The target is a bacterial L-threonylcarbamoyladenylate synthase.

Target sequence: MLGDAPDPAALAEAAAVLRAGGLVAFPTETVYGLGADATNPKAVERLNQVKGRPPEKPYSLHLHQAEQMRPYVSSVPAAAATLIERFWPGPLTVVLPGKDGKTVGFRLPDHPVARAFLKACGVPVAAPSANRSGSPPPTDAQEVLAALDGAVDCLLDGGPTRFGRESTVVEVVGGRVEIRREGAISKDAILQAIG

Starting antibody Fv, numbered sequentially along each chain: VH: QVQLVQSGAEVKKPGASVKVSCKASGYNLTNDLIHWVRQAPGQGLEWMGRISPNSGTTKYAPRLQDRVTMTRDTSTSTVYMELSSLRSEDTAVYYCASAISRPQYWGQGTTVTVSS VL: DVVMTQSPLSLPVTLGQPASISCKSSQSLLLSDDLNSLNWFQQRPGQSPRRLIYQGSKRSPGVPDRFSGSGSGTDFTLKISRVEAEDVGVYYCLQKAEFPYLFGQGTRLEIK

Structure prediction before any mutation:
């Protein structure tokens, strides 16, 4: 598996695994994520089975650049644009109205391994925390392996995560802002940015 | 003490460009967004756009988007606003302002005069 | 575009008396419970603008408590409980609910 520094060959291998429908664990600045190709329904179904989550519970799409949201959203409200401009790359997940009437979550993480991996994948990556549902989110590669024992096809080891808390989740729908989870970014910081 | 200090007054001919700087001291620009706002003589305030000094990401007012460019240099804690293809109606005082901080900080303003 | 309409455009006031400025938007500025994307600014003669009120009703640090903002949705009011000589200037509202951000036309406050 990979060390702290992004190795181009190891990143290319992990990206190839993801594009083939495999599951790849990777670090972010918050917690390790377990990634699947968001455009591959079978890969997402396998991710649901590994996580033990209901299939209707959505995952956020992890991006290497904000422009990757465009095919998936009907619009970006001003409050969401402000939050994205202030906090991305970073530990913010923004939930927006999708083109099919369902909401879609997005994140652009601030971690060199995650950013290089997501760029190499070239597709949005659905990525919940790399643990089974109900367990603490993992903050190093050893915790990922202990939690997911043989369930991942590839692990990118970027060392311990910086924050040790999940991202903050903000929903912006119908011109309204709702903080669905207070994570590494405080509620006050979110409200200060949009007020 | 926090300050946003803008570059000095400019006189330009129609068709030229102007680049106004806004330098922060005592304040970390990378934790904020910076607005640009202008005010023609005797007129109200017009929002021109904003920039993230951290990422360089911009959002422009549609009226100006074909002529305005905002950039930054984080090493000098400076943001820039460049307006091209200047017209007489671009004569105004140009301000930078912090978007998120409390209190909000404003530059002193830069007068740009466009005349033949 | 969200249209912002201020009234009155000119407001002569006797020193020590209250003043009230209205700002109406063409659509709701409410973002969440008790948070409206509406700011109020003061510009004294010859000076840069200064933010007085953010989020519809919150006073910026250093702003005297004689200034208050109220209202929600589409109708907003800036009040000065007792006008002082240094309050002379132009007052603007600004909506931040939708791009482009737009100011009201301004209200010129003068001492009679």
């Amino acid at each position: 598996m990979l060390g702290d520094a992004p190795d181009p060959a190891a990143l290319a291998e992990a990206a190839a695994v993801l594009r083939a429908g495999g599951l790849v664990a990777f670090p972010t600045e918050t917690v390790y994520g377990l990634g699947a190709d968001a455009t591959n329904p079978k890969a997402v179904e396998r991710l649901n089975q590994v996580k033990g989550r209901p299939p209707e519970k959505p995952y956020s799409l992890h991006l290497h650049q904000a422009e990757q949201m465009r095919p998936y959203v009907s619009s970006v409200p001003a409050a969401a644009a402000t939050l994205i401009e202030r906090f991305w790359p970073g530990p913010l997940t923004v939930v927006l109205p999708g083109k099919d009437g369902k909401t879609v979550g997005f994140r652009l993480p601030d971690h060199p391994v995650a950013r290089a991996f997501l760029k190499a994948c070239g597709v949005p990556v659905a990525a919940p925390s790399a643990n089974r549902s109900g367990s603490p989110p993992p903050t190093d590669a050893q915790e990922v392996l202990a939690a997911l024992d043989g369930a991942v096809d590839c692990l990118l080891d970027g060392g311990p995560t910086r924050f040790g808390r999940e991202s903050t989740v903000v929903e912006v729908v119908g011109g309204r802002v709702e903080i669905r989870r207070e994570g590494a970014i405080s509620k006050d910081a979110i409200l200060q940015a949009i007020g | 003490q926090v300050q946003l200090v803008q570059s000095g007054a400019e006189v330009k001919k129609p068709g030229a460009s102007v680049k106004v700087s806004c330098k922060a001291s005592g304040y970390n620009l990378t934790n904020d967004l910076i607005h640009w706002v202008r005010q023609a003589p005797g007129q109200g305030l017009e929002w021109m756009g904003r920039i993230s000094p951290n990422s360089g990401t911009t959002k422009y007012a549609p009226r100006l988007q074909d002529r305005v460019t905002m950039t930054r240099d984080t090493s000098t804690s400076t943001v820039y606003m460049e307006l091209s293809s200047l017209r007489s109606e671009d004569t105004a005082v140009y301000y930078c302002a912090s978007a998120i901080s409390r209190p909000q900080y404003w530059g002193q303003g830069t007068t740009v005069t466009v005349s033949s | 575009d969200v249209v912002m309409t201020q009234s009155p455009l000119s407001l002569p006031v006797t020193l020590g008396q209250p003043a009230s400025i209205s700002c109406k938007s063409s659509q709701s500025l409410l973002l969440s419970d008790d948070l409206n994307s509406l700011n109020w600014f003061q510009q004294r003669p010859g000076q840069s603008p200064r933010r007085l009120i953010y989020q519809g009703s919150k006073r910026s640090p250093g702003v005297p408590d004689r200034f208050s903002g109220s209202g929600s949705g589409t109708d907003f009011t800036l009040k000065i409980s007792r006008v002082e000589a240094e309050d002379v200037g132009v007052y603007y509202c600004l909506q931040k609910a939708e791009f482009p951000y737009l100011f009201g036309q301004g209200t010129r406050l003068e001492i009679k």

All structures and binding outcomes here are computed, and none has been measured experimentally.

What happens with I to Y at heavy-chain position 100 and A to G at light-chain position 97?

Predicted affinity falls sharply. Heavy-chain I100, in CDR-H3, rests against target R86, Q192 and A193 and makes a backbone hydrogen bond with Q192, while light-chain A97 only grazes target A78. The mutant cannot be placed reliably on the target. A bulkier ring and a more flexible CDR-L3 could each contribute.

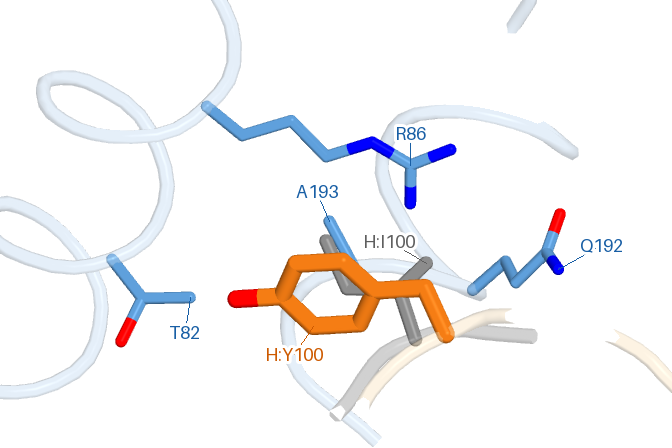
Heavy-chain I to Y at position 100, with the old side chain gray, the new one orange and target T82, R86, Q192 and A193 blue. Each close-up shows one of several predicted models, with close polar atoms joined by dashes; the text follows the consensus of the predictions, so the two can differ.

How about I to Q at heavy-chain position 100, with S to T at light-chain position 32?

This is a better predicted binder and becomes the current lead. Heavy-chain Q100 gives up side-chain packing against target Q192 but keeps the other contacts and adds a hydrogen bond to R86. Its amide plausibly suits this partly polar site. Light-chain T32 brushes target R176 and V177, as serine does, and now L191 too. Neither substitution can be credited alone.

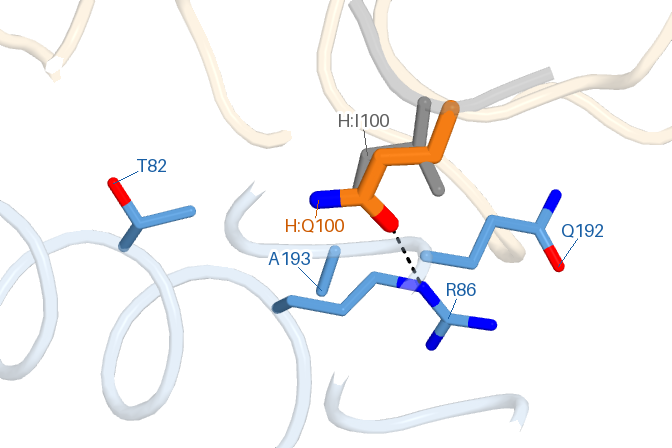
Heavy-chain I to Q at position 100, with target T82, R86, Q192 and A193.

What follows from R to L at heavy-chain position 50, plus light-chain L to H at position 30 and S to Y at position 37?

The combination is predicted to be very damaging. Heavy-chain R50, in CDR-H2, lies against target T82, hydrogen-bonds to it and forms a salt bridge with E85. Leucine can supply neither polar bond. Light-chain L30 leans on target R176 and S37 skims I194, so CDR-L1 may be disturbed too. No dependable binding mode emerges.

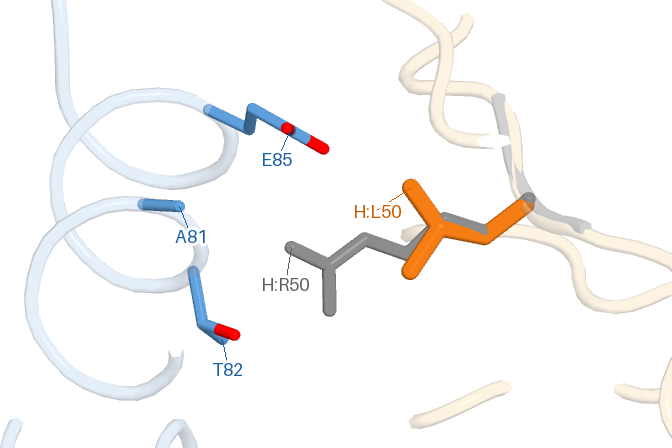
Heavy-chain R to L at position 50, overlaid on the earlier pose, with target A81, T82 and E85.

And heavy-chain R to Y at position 50 and K to L at position 59, with light-chain L to P at position 31?

Predicted affinity drops steeply, and the complex is too uncertain to read. The heavy-chain substitutions remove positive charge near target E85. Light-chain L31 touches target I194 and hydrogen-bonds through its backbone to R176 and V177. Proline lacks a backbone NH and could disrupt this pairing with the target's strand.

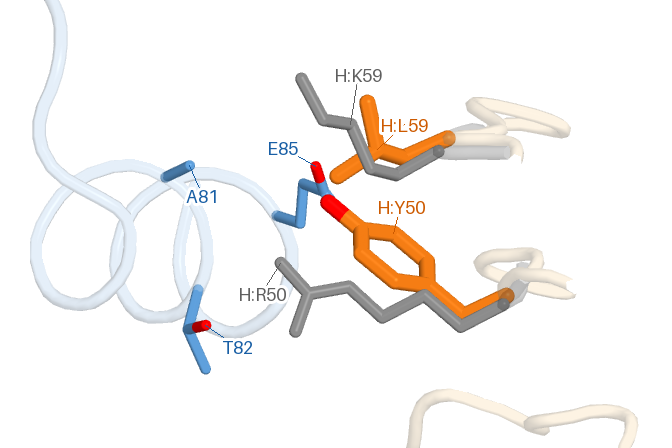
Heavy-chain R to Y at position 50 and K to L at position 59, overlaid on the earlier pose, with target A81, T82 and E85.

What about D to M at heavy-chain position 32 and F to I at light-chain position 99?

The mutant is a much poorer predicted binder. Light-chain F99 covers target A78 and A81, whereas isoleucine scarcely reaches A78. Heavy-chain position 32 loses its faint contact with target R86. Despite gains elsewhere, heavy-chain Q100 loses its hold on R86 and its backbone bond to Q192, so removing a negative charge near R86 may unsettle that patch.

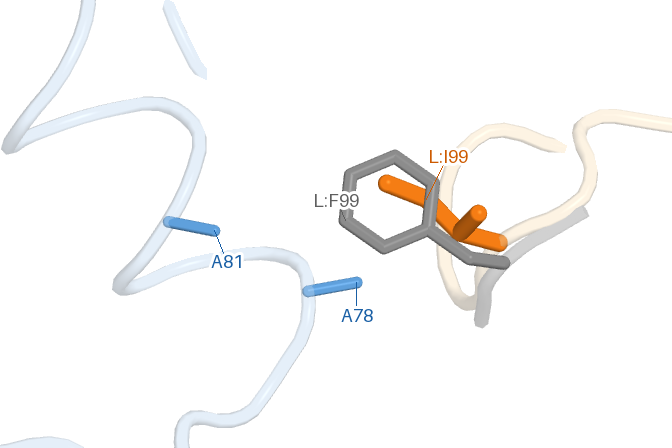
Light-chain F to I at position 99, with target A78 and A81.

How do heavy-chain S to N at position 52 and Q to Y at position 100 fare?

Predicted affinity falls. Heavy-chain N52 preserves serine's hydrogen bond to the backbone of target E85. Heavy-chain Y100 finds room against target T82, R86 and A193, but the hydrogen bonds to R86 and Q192 disappear. The added packing may not make up for them, although position 52 could share the blame.

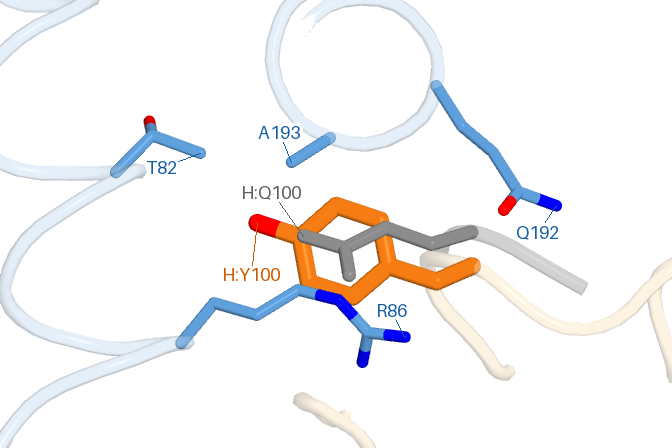
Heavy-chain Q to Y at position 100, with target T82, R86, Q192 and A193.

What comes of K to G at heavy-chain position 59, with light-chain T to Q at position 32 and N to Q at position 39?

The result is a far poorer predicted binder. The first two positions keep their marginal contacts, and light-chain Q39 and S37 gain hydrogen bonds to the backbone of target G195 and I194, respectively. Light-chain D33 loses its salt bridge with target R176, but these contact changes do not readily explain so large a fall.

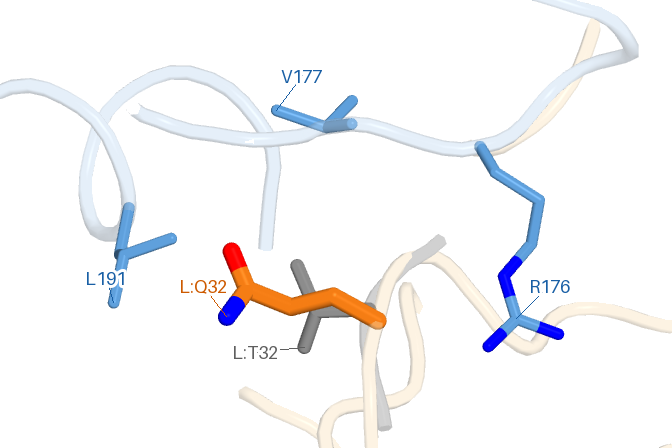
Light-chain T to Q at position 32, with target R176, V177 and L191.

What of heavy-chain R to Y at position 50 and N to R at position 54, with light-chain L to S at position 31?

This set is predicted to be severely damaging and yields no trustworthy complex. Heavy-chain Y50 cannot form the salt bridge with target E85, and position 54 gains a long, charged side chain beside target W88 and P89. Light-chain S31 could still pair through its backbone, but offers little hydrophobic surface to target I194. Any of these may contribute.

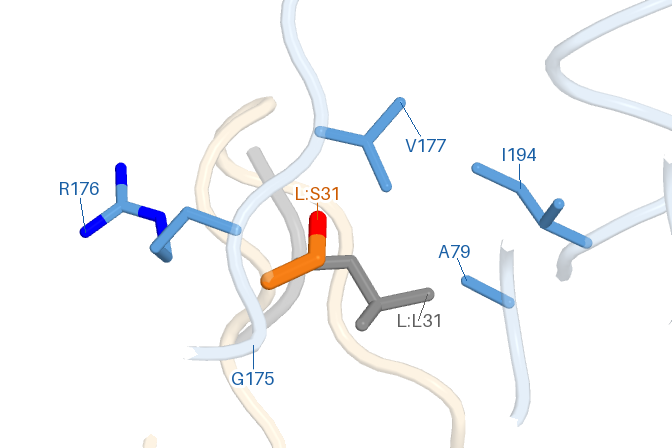
Light-chain L to S at position 31, overlaid on the earlier pose, with target A79, G175, R176, V177 and I194.

What do light-chain L to F at position 35 and Q to K at position 55 do?

They lower predicted affinity. Light-chain F35 extends leucine's contact with target L191 to I194 and G195. Light-chain K55, in CDR-L2, stays against target G195 but loses glutamine's hydrogen bond to the backbone of L191. That bond may be worth more than the extra packing and a new bond from light-chain K96 to the G195 backbone.

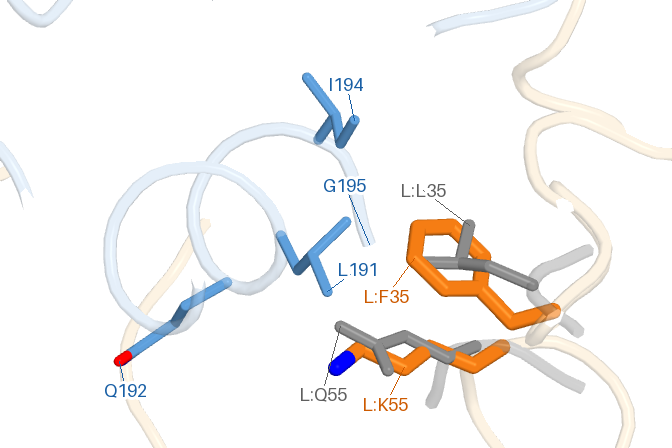
Light-chain L to F at position 35 and Q to K at position 55, with target L191, Q192, I194 and G195.

How does the design respond to light-chain D to E at position 33 and A to T at position 97?

The pair is predicted to be tolerated, with about the same affinity, and the current lead stays. Light-chain E33 keeps the charge but loses the salt bridge to target R176, while T97 remains at the fringe of target A78. A new hydrogen bond from light-chain S37 to the backbone of target I194 may compensate, or the bridge may simply matter little.

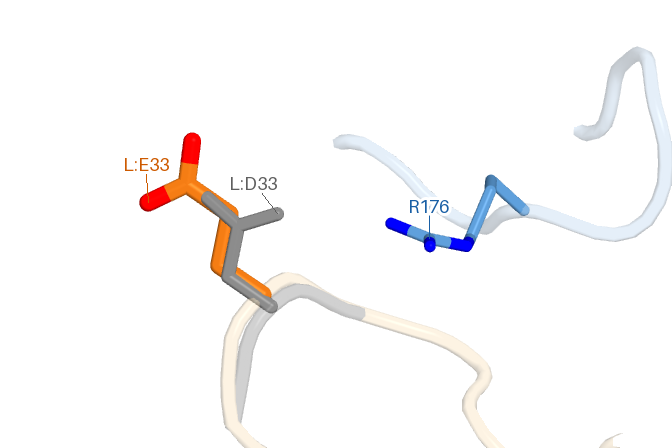
Light-chain D to E at position 33, with target R176.

What results from heavy-chain T to Y at position 57 and A to G at position 99, with light-chain F to L at position 99?

Predicted affinity rises, and this mutant becomes the current lead. Heavy-chain Y57 sits against target E85 as threonine does, offering a broader surface, while heavy-chain position 99 has no stable target contact before or after. Light-chain L99 keeps target A78 but releases A81.

Elsewhere, light-chain T32, S37 and Q55 gain hydrogen bonds involving backbone atoms, with target R176, I194 and G195, respectively. The light chain may be seated better, though similar bonds also appear in poorer predicted binders and no substitution is isolated.

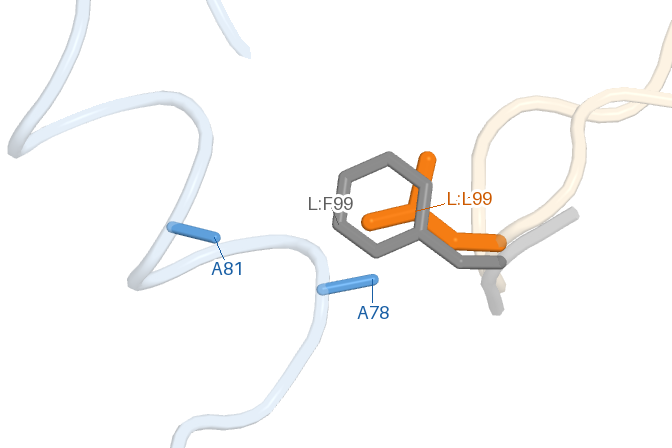
Light-chain F to L at position 99, with target A78 and A81.

What about light-chain L to S at position 38 and K to A at position 96?

Predicted affinity falls a long way, leaving the binding mode unresolved. Light-chain L38 only skims target G195, and K96 lightly touches A193, I194 and G195. Such slight contacts explain little. These side chains may support the binder's loops, and lysine may also complement the negative charge at the end of the modelled target chain.

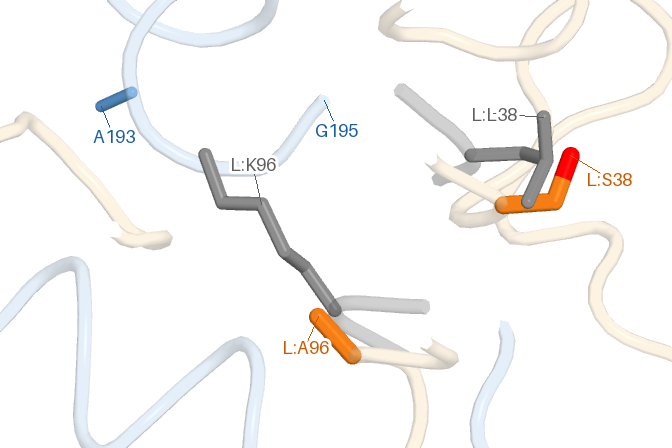
Light-chain K to A at position 96 and L to S at position 38, with target A193 and G195.

And light-chain K to H at position 96 with L to F at position 99?

This is a much poorer predicted binder, with no credible placement on the target. Phenylalanine at light-chain position 99 fits against target A78 and A81 in earlier leads, so suspicion falls more on light-chain H96. Histidine is shorter than lysine and mostly uncharged.

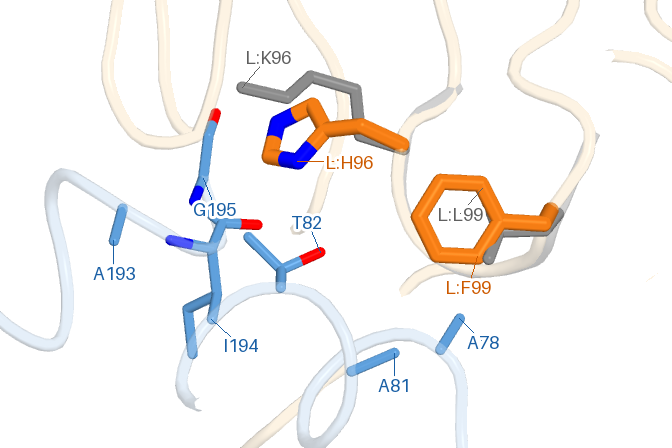
Light-chain K to H at position 96 and L to F at position 99, overlaid on the earlier pose, with target A78, A81, T82 and A193 to G195.

What happens with heavy-chain N to R at position 54, plus light-chain D to E at position 33 and K to H at position 96?

Together they are predicted to be strongly damaging. Heavy-chain R54 hydrogen-bonds to the backbone of target R86, W88 and P89, and light-chain H96 to that of I194 and G195. However, light-chain E33 and T32 lose their bonds to target R176. Heavy-chain S101 gains contacts with target T82 and A193, while heavy-chain R102 loses its salt bridge with D188 and its contact with Q192. This suggests an unfavorable shift of CDR-H3.

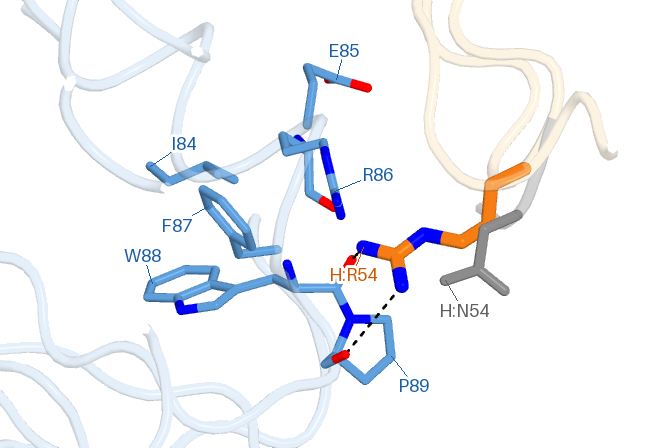
Heavy-chain N to R at position 54, with target I84 through P89.

What about just N to R at heavy-chain position 54 and K to H at light-chain position 96?

Predicted affinity again falls far below that of the current lead, and the model settles on no convincing arrangement. Light-chain D33 is intact here, so the fall does not require its substitution. The blame cannot be divided between heavy-chain R54, near target W88 and P89, and light-chain H96, near the target's end.

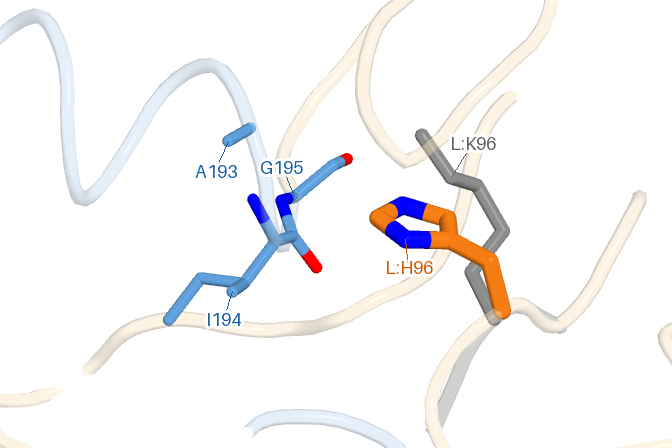
Light-chain K to H at position 96, overlaid on the earlier pose, with target A193, I194 and G195.

Which design is best overall?

The current lead is a far better predicted binder than the start, with a confidently modelled interface. It carries heavy-chain T to Y at position 57, A to G at 99 and I to Q at 100, plus light-chain S to T at 32 and F to L at 99.

Final sequence: VH: QVQLVQSGAEVKKPGASVKVSCKASGYNLTNDLIHWVRQAPGQGLEWMGRISPNSGYTKYAPRLQDRVTMTRDTSTSTVYMELSSLRSEDTAVYYCASGQSRPQYWGQGTTVTVSS VL: DVVMTQSPLSLPVTLGQPASISCKSSQSLLLTDDLNSLNWFQQRPGQSPRRLIYQGSKRSPGVPDRFSGSGSGTDFTLKISRVEAEDVGVYYCLQKAELPYLFGQGTRLEIK

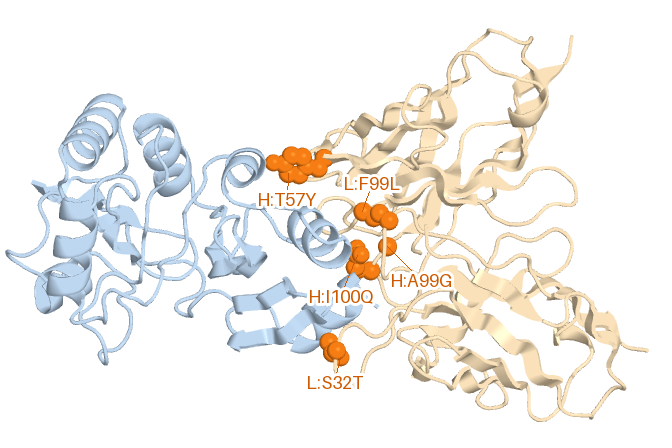
The final complex, with the target pale blue, the binder pale orange and side chains that differ from the start as orange spheres.

What does this target want from a binder?

On the heavy chain, the predictions favor positively charged R50 facing target T82 and E85, with small, polar S52 and aromatic Y57 also at E85. They favor Q100 against target R86 and A193, although its hydrogen bonds are absent from the final model, and R102 opposite target D188.

On the light chain, they favor L31 and T32 with their backbones bonded to the target strand at R176 and V177. Hydrophobic L31, L35 and L99 cover target I194, L191 and A78, respectively. Polar S37 and Q55 bond to the target's terminal backbone, and Y101 to T82. The salt bridge from D33 appears more negotiable.

Although these substitutions always come with others, the predictions argue against replacing heavy-chain R50 or light-chain L31 or K96, and against arginine at heavy-chain position 54 or tyrosine at 100. Extra contacts alone do not ensure higher predicted affinity, and residues that hardly touch the target may still be worth keeping.